Interviewer: The target is a protein described as "coil containing", and this sequence may be just one domain of it: MSNPSINPINHYQNQVKKVHEMVESVGFTLDEICTNEWENTYQILDGEEVIFSTKAITITSARPQIRAFVEGYKYRDKEAWKI

The starting design is a helical minibinder of 94 residues: SQAKEILEKIATIIRELDPMSKLIKSTKYEDELFVIVFDLIKLDIRYSNKVRSLEAEGNPNLEKPIAELREVLRIVRRLRRRAIRRIREIRRNQ

Folding the sequences together gives this model.
């Protein structure tokens, strides 16, 4: 029915889903919280514990910081595997 | 002060909009442009609501912050038009 390249909401939802999947791939959850009328807060949780937090006006602004956290975690996790 | 805090937030917003402006000009990908358009729609709603809230306070000290936030809205709307134009250009060349 709809073409993803024509529907801005579908493109946005796919990008949000990819960011969630990135965080979930390392065993955590991502929450988006509208902190105030200026910006959102993006939090990464391990169970109930907030282990990373950043603020950004858009998902475009938040994604590089979330990616950097996930990649850093993957690097440290690989180092812990070395015996 | 409240006015100073708002002006500092506006400066931050403008800095975050600059990479969007550059991406609109440089990207080859329709997908990126659609994400930017949606982001700009959300910002228009959010900051239009903030302008209304600030005007409702009736505080003359907020006249400058309100004017600058309206300028942010003009930038947001201009960027949205440019992004939509780029989508049309990409589709025409396909």
């Amino acid at each position: 029915m709809s073409n993803p390249s024509i529907n801005p909401i579908n493109h946005y939802q796919n990008q949000v889903k990819k960011v969630h999947e990135m965080v979930e791939s390392v065993g955590f959850t991502l929450d988006e919280i509208c902190t105030n009328e200026w910006e959102n807060t993006y939090q990464i949780l391990d169970g109930e514990e907030v282990i990373f937090s950043t603020k950004a006006i858009t998902i475009t602004s938040a994604r590089p910081q979330i990616r950097a956290f996930v990649e850093g975690y993957k690097y440290r996790d690989k180092e812990a595997w070395k015996i | 002060s409240q006015a100073k805090e708002i002006l500092e937030k506006i400066a931050t917003i403008i800095r975050e909009l600059d990479p969007m402006s550059k991406l609109i000009k440089s990207t080859k990908y329709e997908d990126e442009l659609f994400v930017i358009v949606f982001d700009l729609i959300k910002l228009d709603i959010r900051y239009s609501n903030k302008v209304r809230s600030l005007e409702a306070e009736g505080n003359p000290n907020l006249e400058k912050p309100i004017a600058e936030l309206r300028e942010v809205l003009r930038i947001v709307r201009r960027l949205r038009r440019r992004a939509i134009r780029r989508i049309r250009e990409i589709r025409r060349n396909q």

Where does it sit?

Designer: It spans the target's N-terminal region, including P8, H11 and Y12, a loop carrying E37, W38 and E39, and the stretch from I57 to S61. The binder's first two helices supply most of the contacts. All structures and effects here come from computational prediction, and none is measured.

Interviewer: The first candidate is M20H, in the binder's first helix. What does it do?

Designer: M20 rests against the target's T58 and T60. With histidine there, predicted binding is stronger. H20 keeps those contacts, reaches S61 and forms a hydrogen bond to T58. A ring with polar nitrogens probably suits this hydroxyl-rich patch better than methionine does. M20H is carried forward.

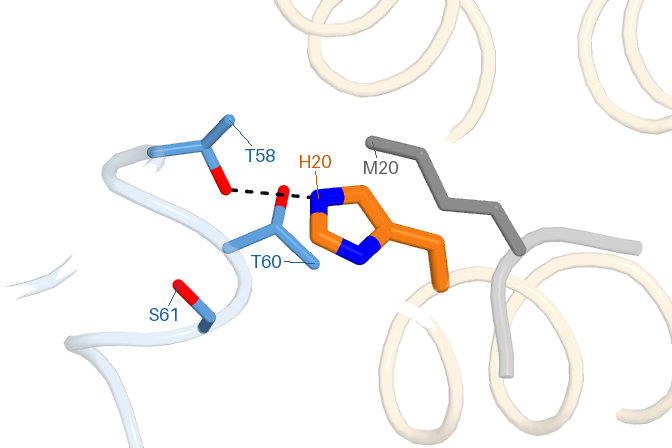
M20H beside the target's T58, T60 and S61, with the old side chain gray, the new one orange and target residues blue. Only one of the repeated predictions is pictured each time, with dashes for its possible hydrogen bonds; the text goes by what most predictions agree on, which may be fewer bonds.

Interviewer: What about P19G+F34Q+K42F?

Designer: In the best design so far, neither P19 in the first helix nor F34 in the second keeps a consistent hold on the target, and K42 only grazes its Y12 and E32. The combination is expected to help. Q34 lies against the target's P8 and H11 and hydrogen bonds to the backbone of N7, while G19 and F42 make no lasting contact. The binder's V37 also meets P8, though its D39 loses a hydrogen bond to the T60 backbone. The glutamine's bond is a plausible contributor, but the substitutions come together, so none can take the credit. All three are kept.

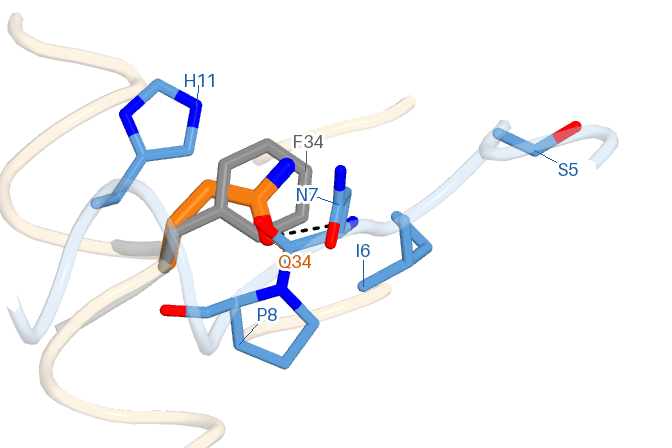
F34Q near the target's N7, P8 and H11, with the old binder laid onto the new pose.

Interviewer: And D31E+E32A+R46E, all in the second helix?

Designer: The binder's D31 touches the target's H11, and its E32 brushes R63. R46 lies along the target's E37, W38 and E39, with hydrogen bonds to N40 and the W38 backbone. This candidate scores far below the best design so far, and its placement on the target is uncertain. A glutamate facing E37 and E39 could be repelled, although the other substitutions may share the blame.

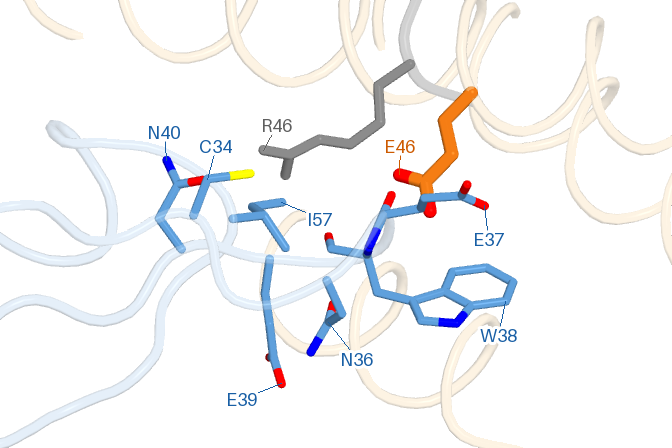
R46E near the target's E37, W38, E39 and N40, with the variant laid onto the earlier pose.

Interviewer: How does I6F+D39S+Y47V fare?

Designer: The binder's I6 and Y47 both lean on the target's W38, and Y47 hydrogen bonds to its backbone. D39 touches the target's T58 and hydrogen bonds to T60. Changing all three is predicted to diminish binding sharply, and no reliable complex emerges. Disturbing both the tryptophan's surroundings and the threonine patch may be too much, but the effects cannot be separated.

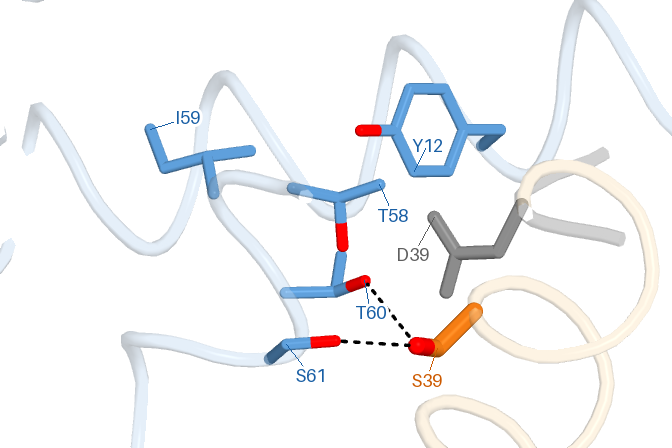
D39S beside the target's Y12, T58 and T60.

Interviewer: What happens with L43F?

Designer: L43, in the second helix, sits against the target's I57 and T58. Phenylalanine is expected to hurt badly. The prediction gives no dependable arrangement from which to read contacts. Both residues are hydrophobic, so the likely trouble is shape: a broad, rigid ring may not fit where leucine does.

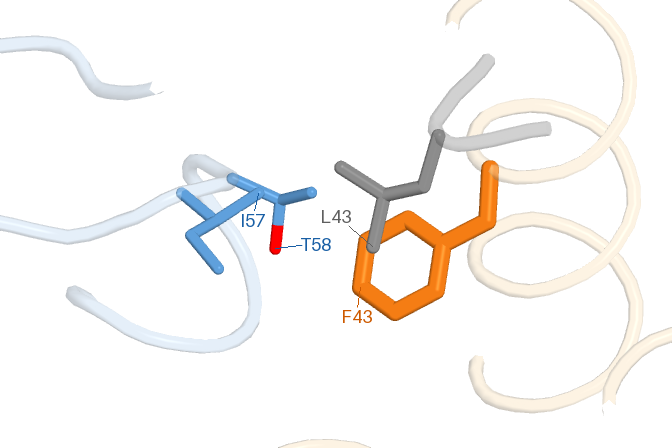
L43F next to the target's I57 and T58.

Interviewer: And Y47G?

Designer: That removes the tyrosine that touches the target's W38 and hydrogen bonds to its backbone. Predicted binding is much weaker, with the binder's position left unresolved. Glycine can replace neither interaction and may also loosen the helix. Since this substitution stands alone, it points to position 47 as important, in keeping with the result for the candidate containing Y47V.

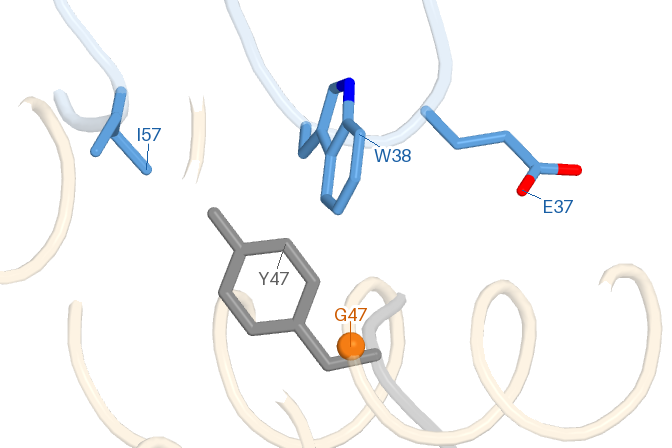
Y47G near the target's E37, W38 and I57.

Interviewer: What does I41W do?

Designer: I41 is in the second helix, with no persistent contact to the target. The candidate scores about level with the best design so far. Tryptophan finds no regular partner either, so its extra surface apparently goes unused. I41 stays.

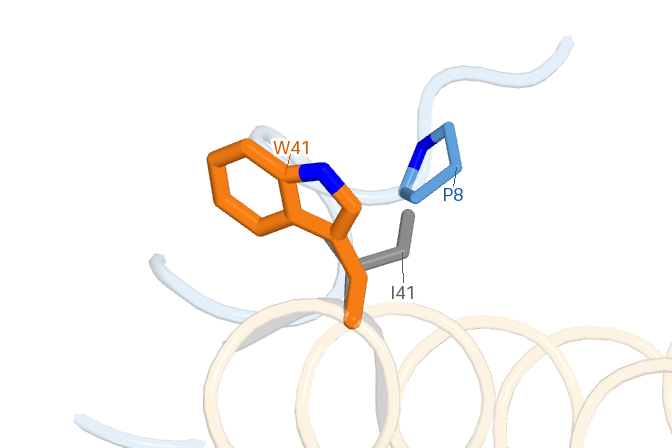
I41W with the target's P8.

Interviewer: What about L43K?

Designer: This replaces the leucine against the target's I57 and T58 with a long, charged side chain. It is predicted to diminish binding greatly, and the complex cannot be modelled with confidence. Burying a charge beside isoleucine is probably costly. Together with L43F, this suggests the position needs both a nonpolar character and the right shape.

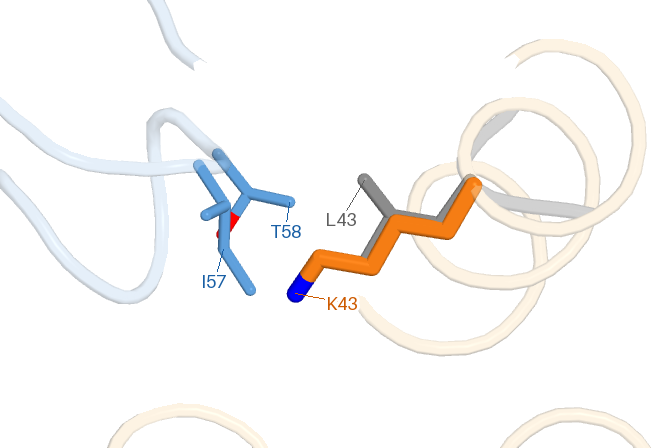
L43K by the target's I57 and T58, with the variant laid onto the earlier pose.

Interviewer: Next is F38A, in the binder's second helix.

Designer: F38 covers the target's P8, I9 and Y12. Trimming it to alanine is predicted to boost binding. A38 still touches P8 and Y12, and the binder's F42, a helical turn along, now settles against I9 and Y12. The large ring at 38 may have been keeping its neighbor from the surface, so a smaller residue can make for a closer overall fit. F38A joins the best design so far.

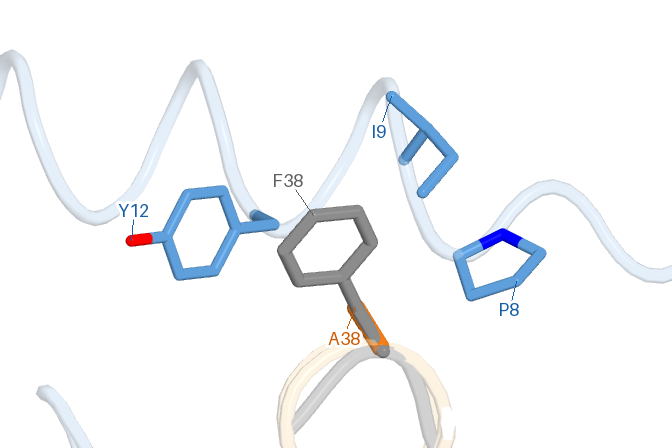
F38A facing the target's P8, I9 and Y12.

Interviewer: How about Q34K?

Designer: The binder's Q34 now nestles among the target's I6, N7, P8 and H11, hydrogen bonding to the N7 backbone. The lysine version scores far below the best design so far. K34 retains I6 and H11 but loses N7, P8 and the hydrogen bond. The binder's V37 also leaves P8, while H20 picks up S61. Glutamine's neutral amide, which can both donate and accept hydrogen bonds, seems better matched to this exposed backbone.

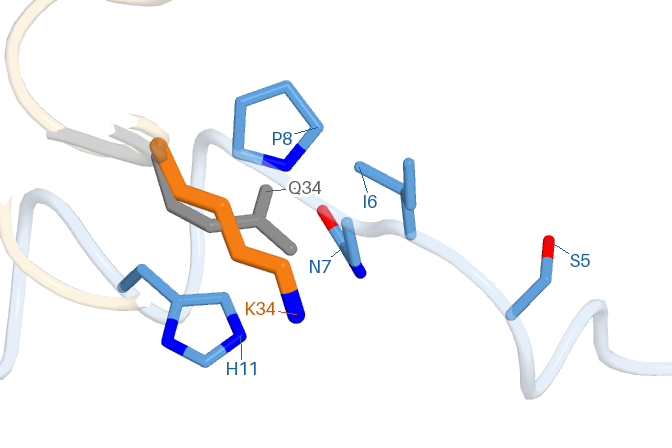
Q34K among the target's I6, N7, P8 and H11.

Interviewer: And K4A?

Designer: K4 lies near the start of the binder's first helix and does not engage the target. Predicted binding is essentially unchanged. Alanine makes no contact either, so the interface seems indifferent to this charge. The substitution is not kept.

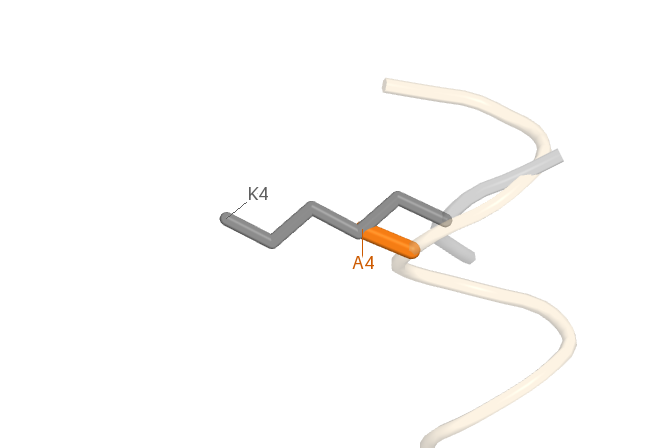
K4A, with no target residue close enough to be drawn.

Interviewer: What comes of R46W?

Designer: The binder's R46 runs along the target's E37, W38 and E39 and hydrogen bonds to N40 and the W38 backbone. Tryptophan is expected neither to help nor to hurt. W46 covers E37 through N40 and hydrogen bonds to the E37 backbone instead. Elsewhere, the binder's H20 gains I57, and Y47 no longer rests against W38. The gains and losses may cancel. A positive charge evidently is not required in the prediction, and a large hydrogen bond donor may be enough. R46 remains.

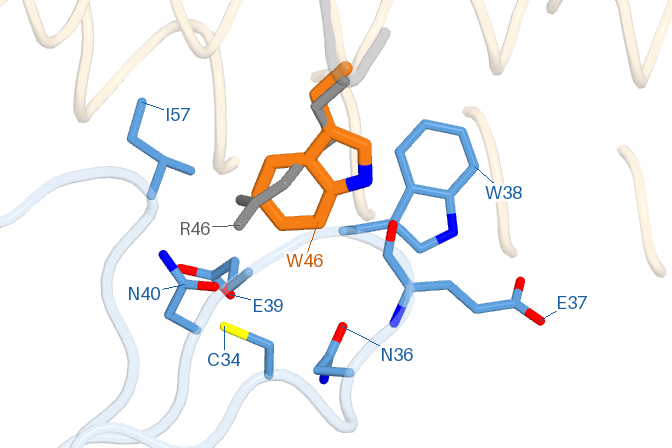
R46W alongside the target's E37, W38, E39 and N40.

Interviewer: What does L43K do now that the binder carries F38A?

Designer: L43 still lies against the target's I57 and T58. Predicted binding is again much weaker. This time there are contacts to read: K43 keeps I57 but loses T58, and the binder's I13 and L17 both come away from I57. Its R91 gains a hydrogen bond to the target's P4 backbone, and its E16 is no longer close to the like-charged E39, but these apparently do not compensate. Lysine seems to disrupt the whole hydrophobic cluster around I57.

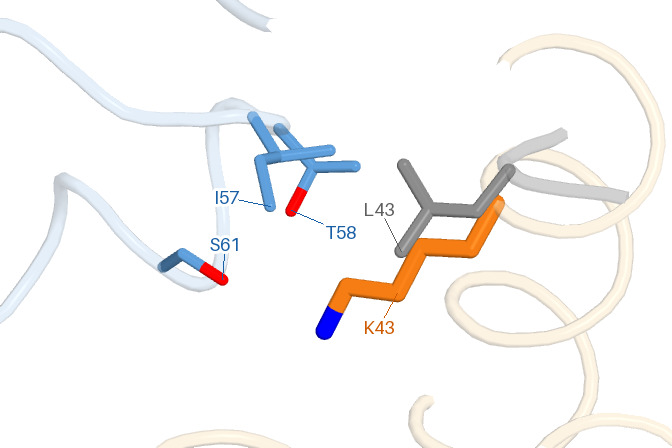
L43K near the target's I57, T58 and S61.

Interviewer: And K9R, in the first helix?

Designer: The binder's K9 touches the target's W38 and forms a salt bridge with E39. Arginine scores about the same. It preserves both interactions, which suggests that either long, positive side chain can do the job. K9 is retained.

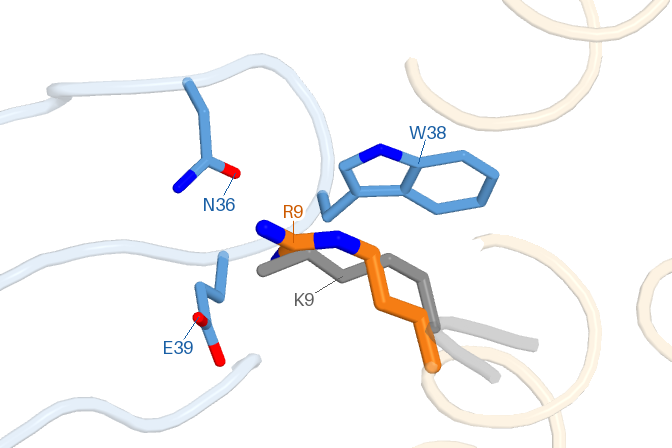
K9R beside the target's W38 and E39.

Interviewer: What about A11I+N59D+L79R?

Designer: These sit in the binder's first helix, a loop and the third helix, respectively, and none of the original residues maintains contact with the target. Together they make little difference to predicted binding. The replacements also stay clear of the target, which probably explains why. They are not carried forward.

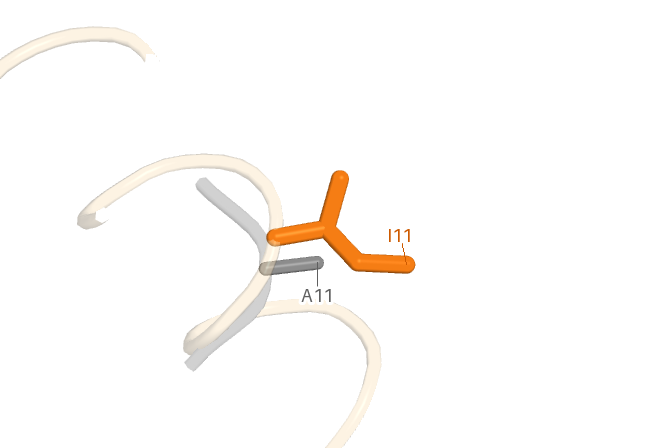
A11I, with no target residue near enough to be shown.

Interviewer: How does H20F compare?

Designer: The binder's H20 touches the target's T58 and T60 and hydrogen bonds to T58. Phenylalanine is expected to hurt. It reaches I57 as well as both threonines, but cannot make that hydrogen bond. Nearby contacts shift: the binder's D39 bonds to T58 and R46 to the I57 backbone, while I13 loses I57 and R46 loses E39. Histidine scores above both methionine and phenylalanine in their respective comparisons, so its polarity probably matters more than simply having a ring.

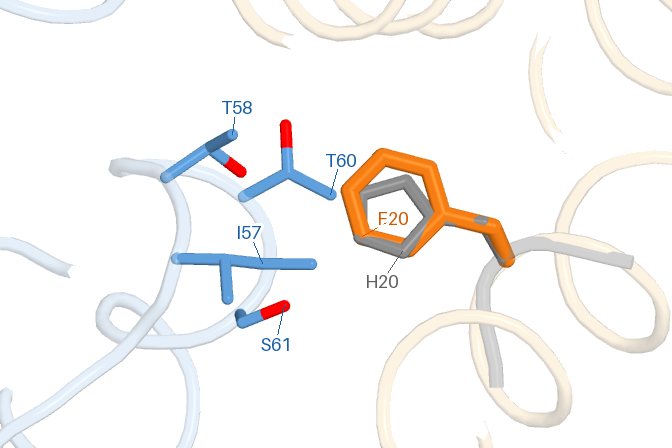
H20F against the target's I57, T58 and T60.

Interviewer: And D31Q+V37M+R91M?

Designer: The binder's D31 only skims the target's H11, and V37 touches P8. R91, in the third helix, rests on the target's S5 and hydrogen bonds to its backbone. This set is predicted to diminish binding severely, leaving no trustworthy placement. Methionine cannot reproduce the arginine's bond and might crowd P8 at position 37, but no single cause can be picked out.

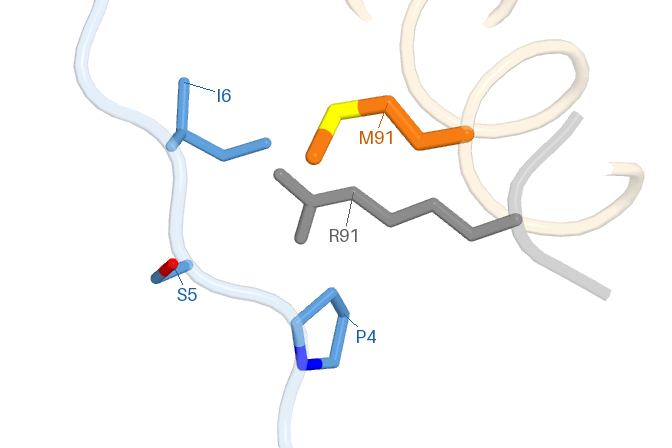
R91M near the target's P4, S5 and I6, with the variant laid onto the earlier pose.

Interviewer: Which design comes out best overall?

Designer: The one carrying P19G+M20H+F34Q+F38A+K42F. It scores far above the starting design, and its interface is predicted with confidence. Its sequence is: SQAKEILEKIATIIRELDGHSKLIKSTKYEDELQVIVADLIFLDIRYSNKVRSLEAEGNPNLEKPIAELREVLRIVRRLRRRAIRRIREIRRNQ

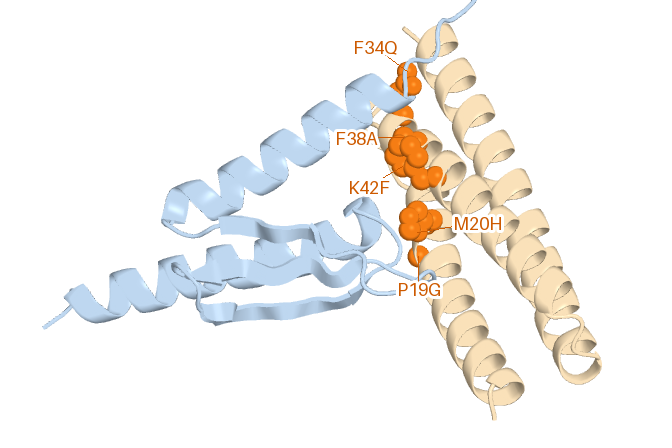
The whole final complex, with the target pale blue, the binder pale orange and side chains that differ from the start as orange spheres.

Interviewer: So what does this target want from a binder?

Designer: The predictions favor a snug, largely hydrophobic setting for the target's W38 and I57. The binder's I6, I13, Y47 and L69 gather around W38, while I13, L17 and L43 meet I57. Leucine at 43 and tyrosine at 47 have the clearest support. Along the acidic loop, lysine or arginine serves at binder position 9, and a large hydrogen bond donor, arginine or tryptophan, at 46.

Toward the edges, the predictions favor well-placed polar groups: histidine at 20 for the target's T58, and glutamine at 34 for its N7 backbone. Against the target's P8, I9 and Y12, they prefer a small residue at 38 alongside phenylalanine at 42.

They argue against lysine or phenylalanine at 43, glycine at 47, lysine at 34 and phenylalanine at 20. A negative charge at 46 is also suspect, though it appears only in combination. The substitutions tried only at positions clear of the target bring no predicted gain.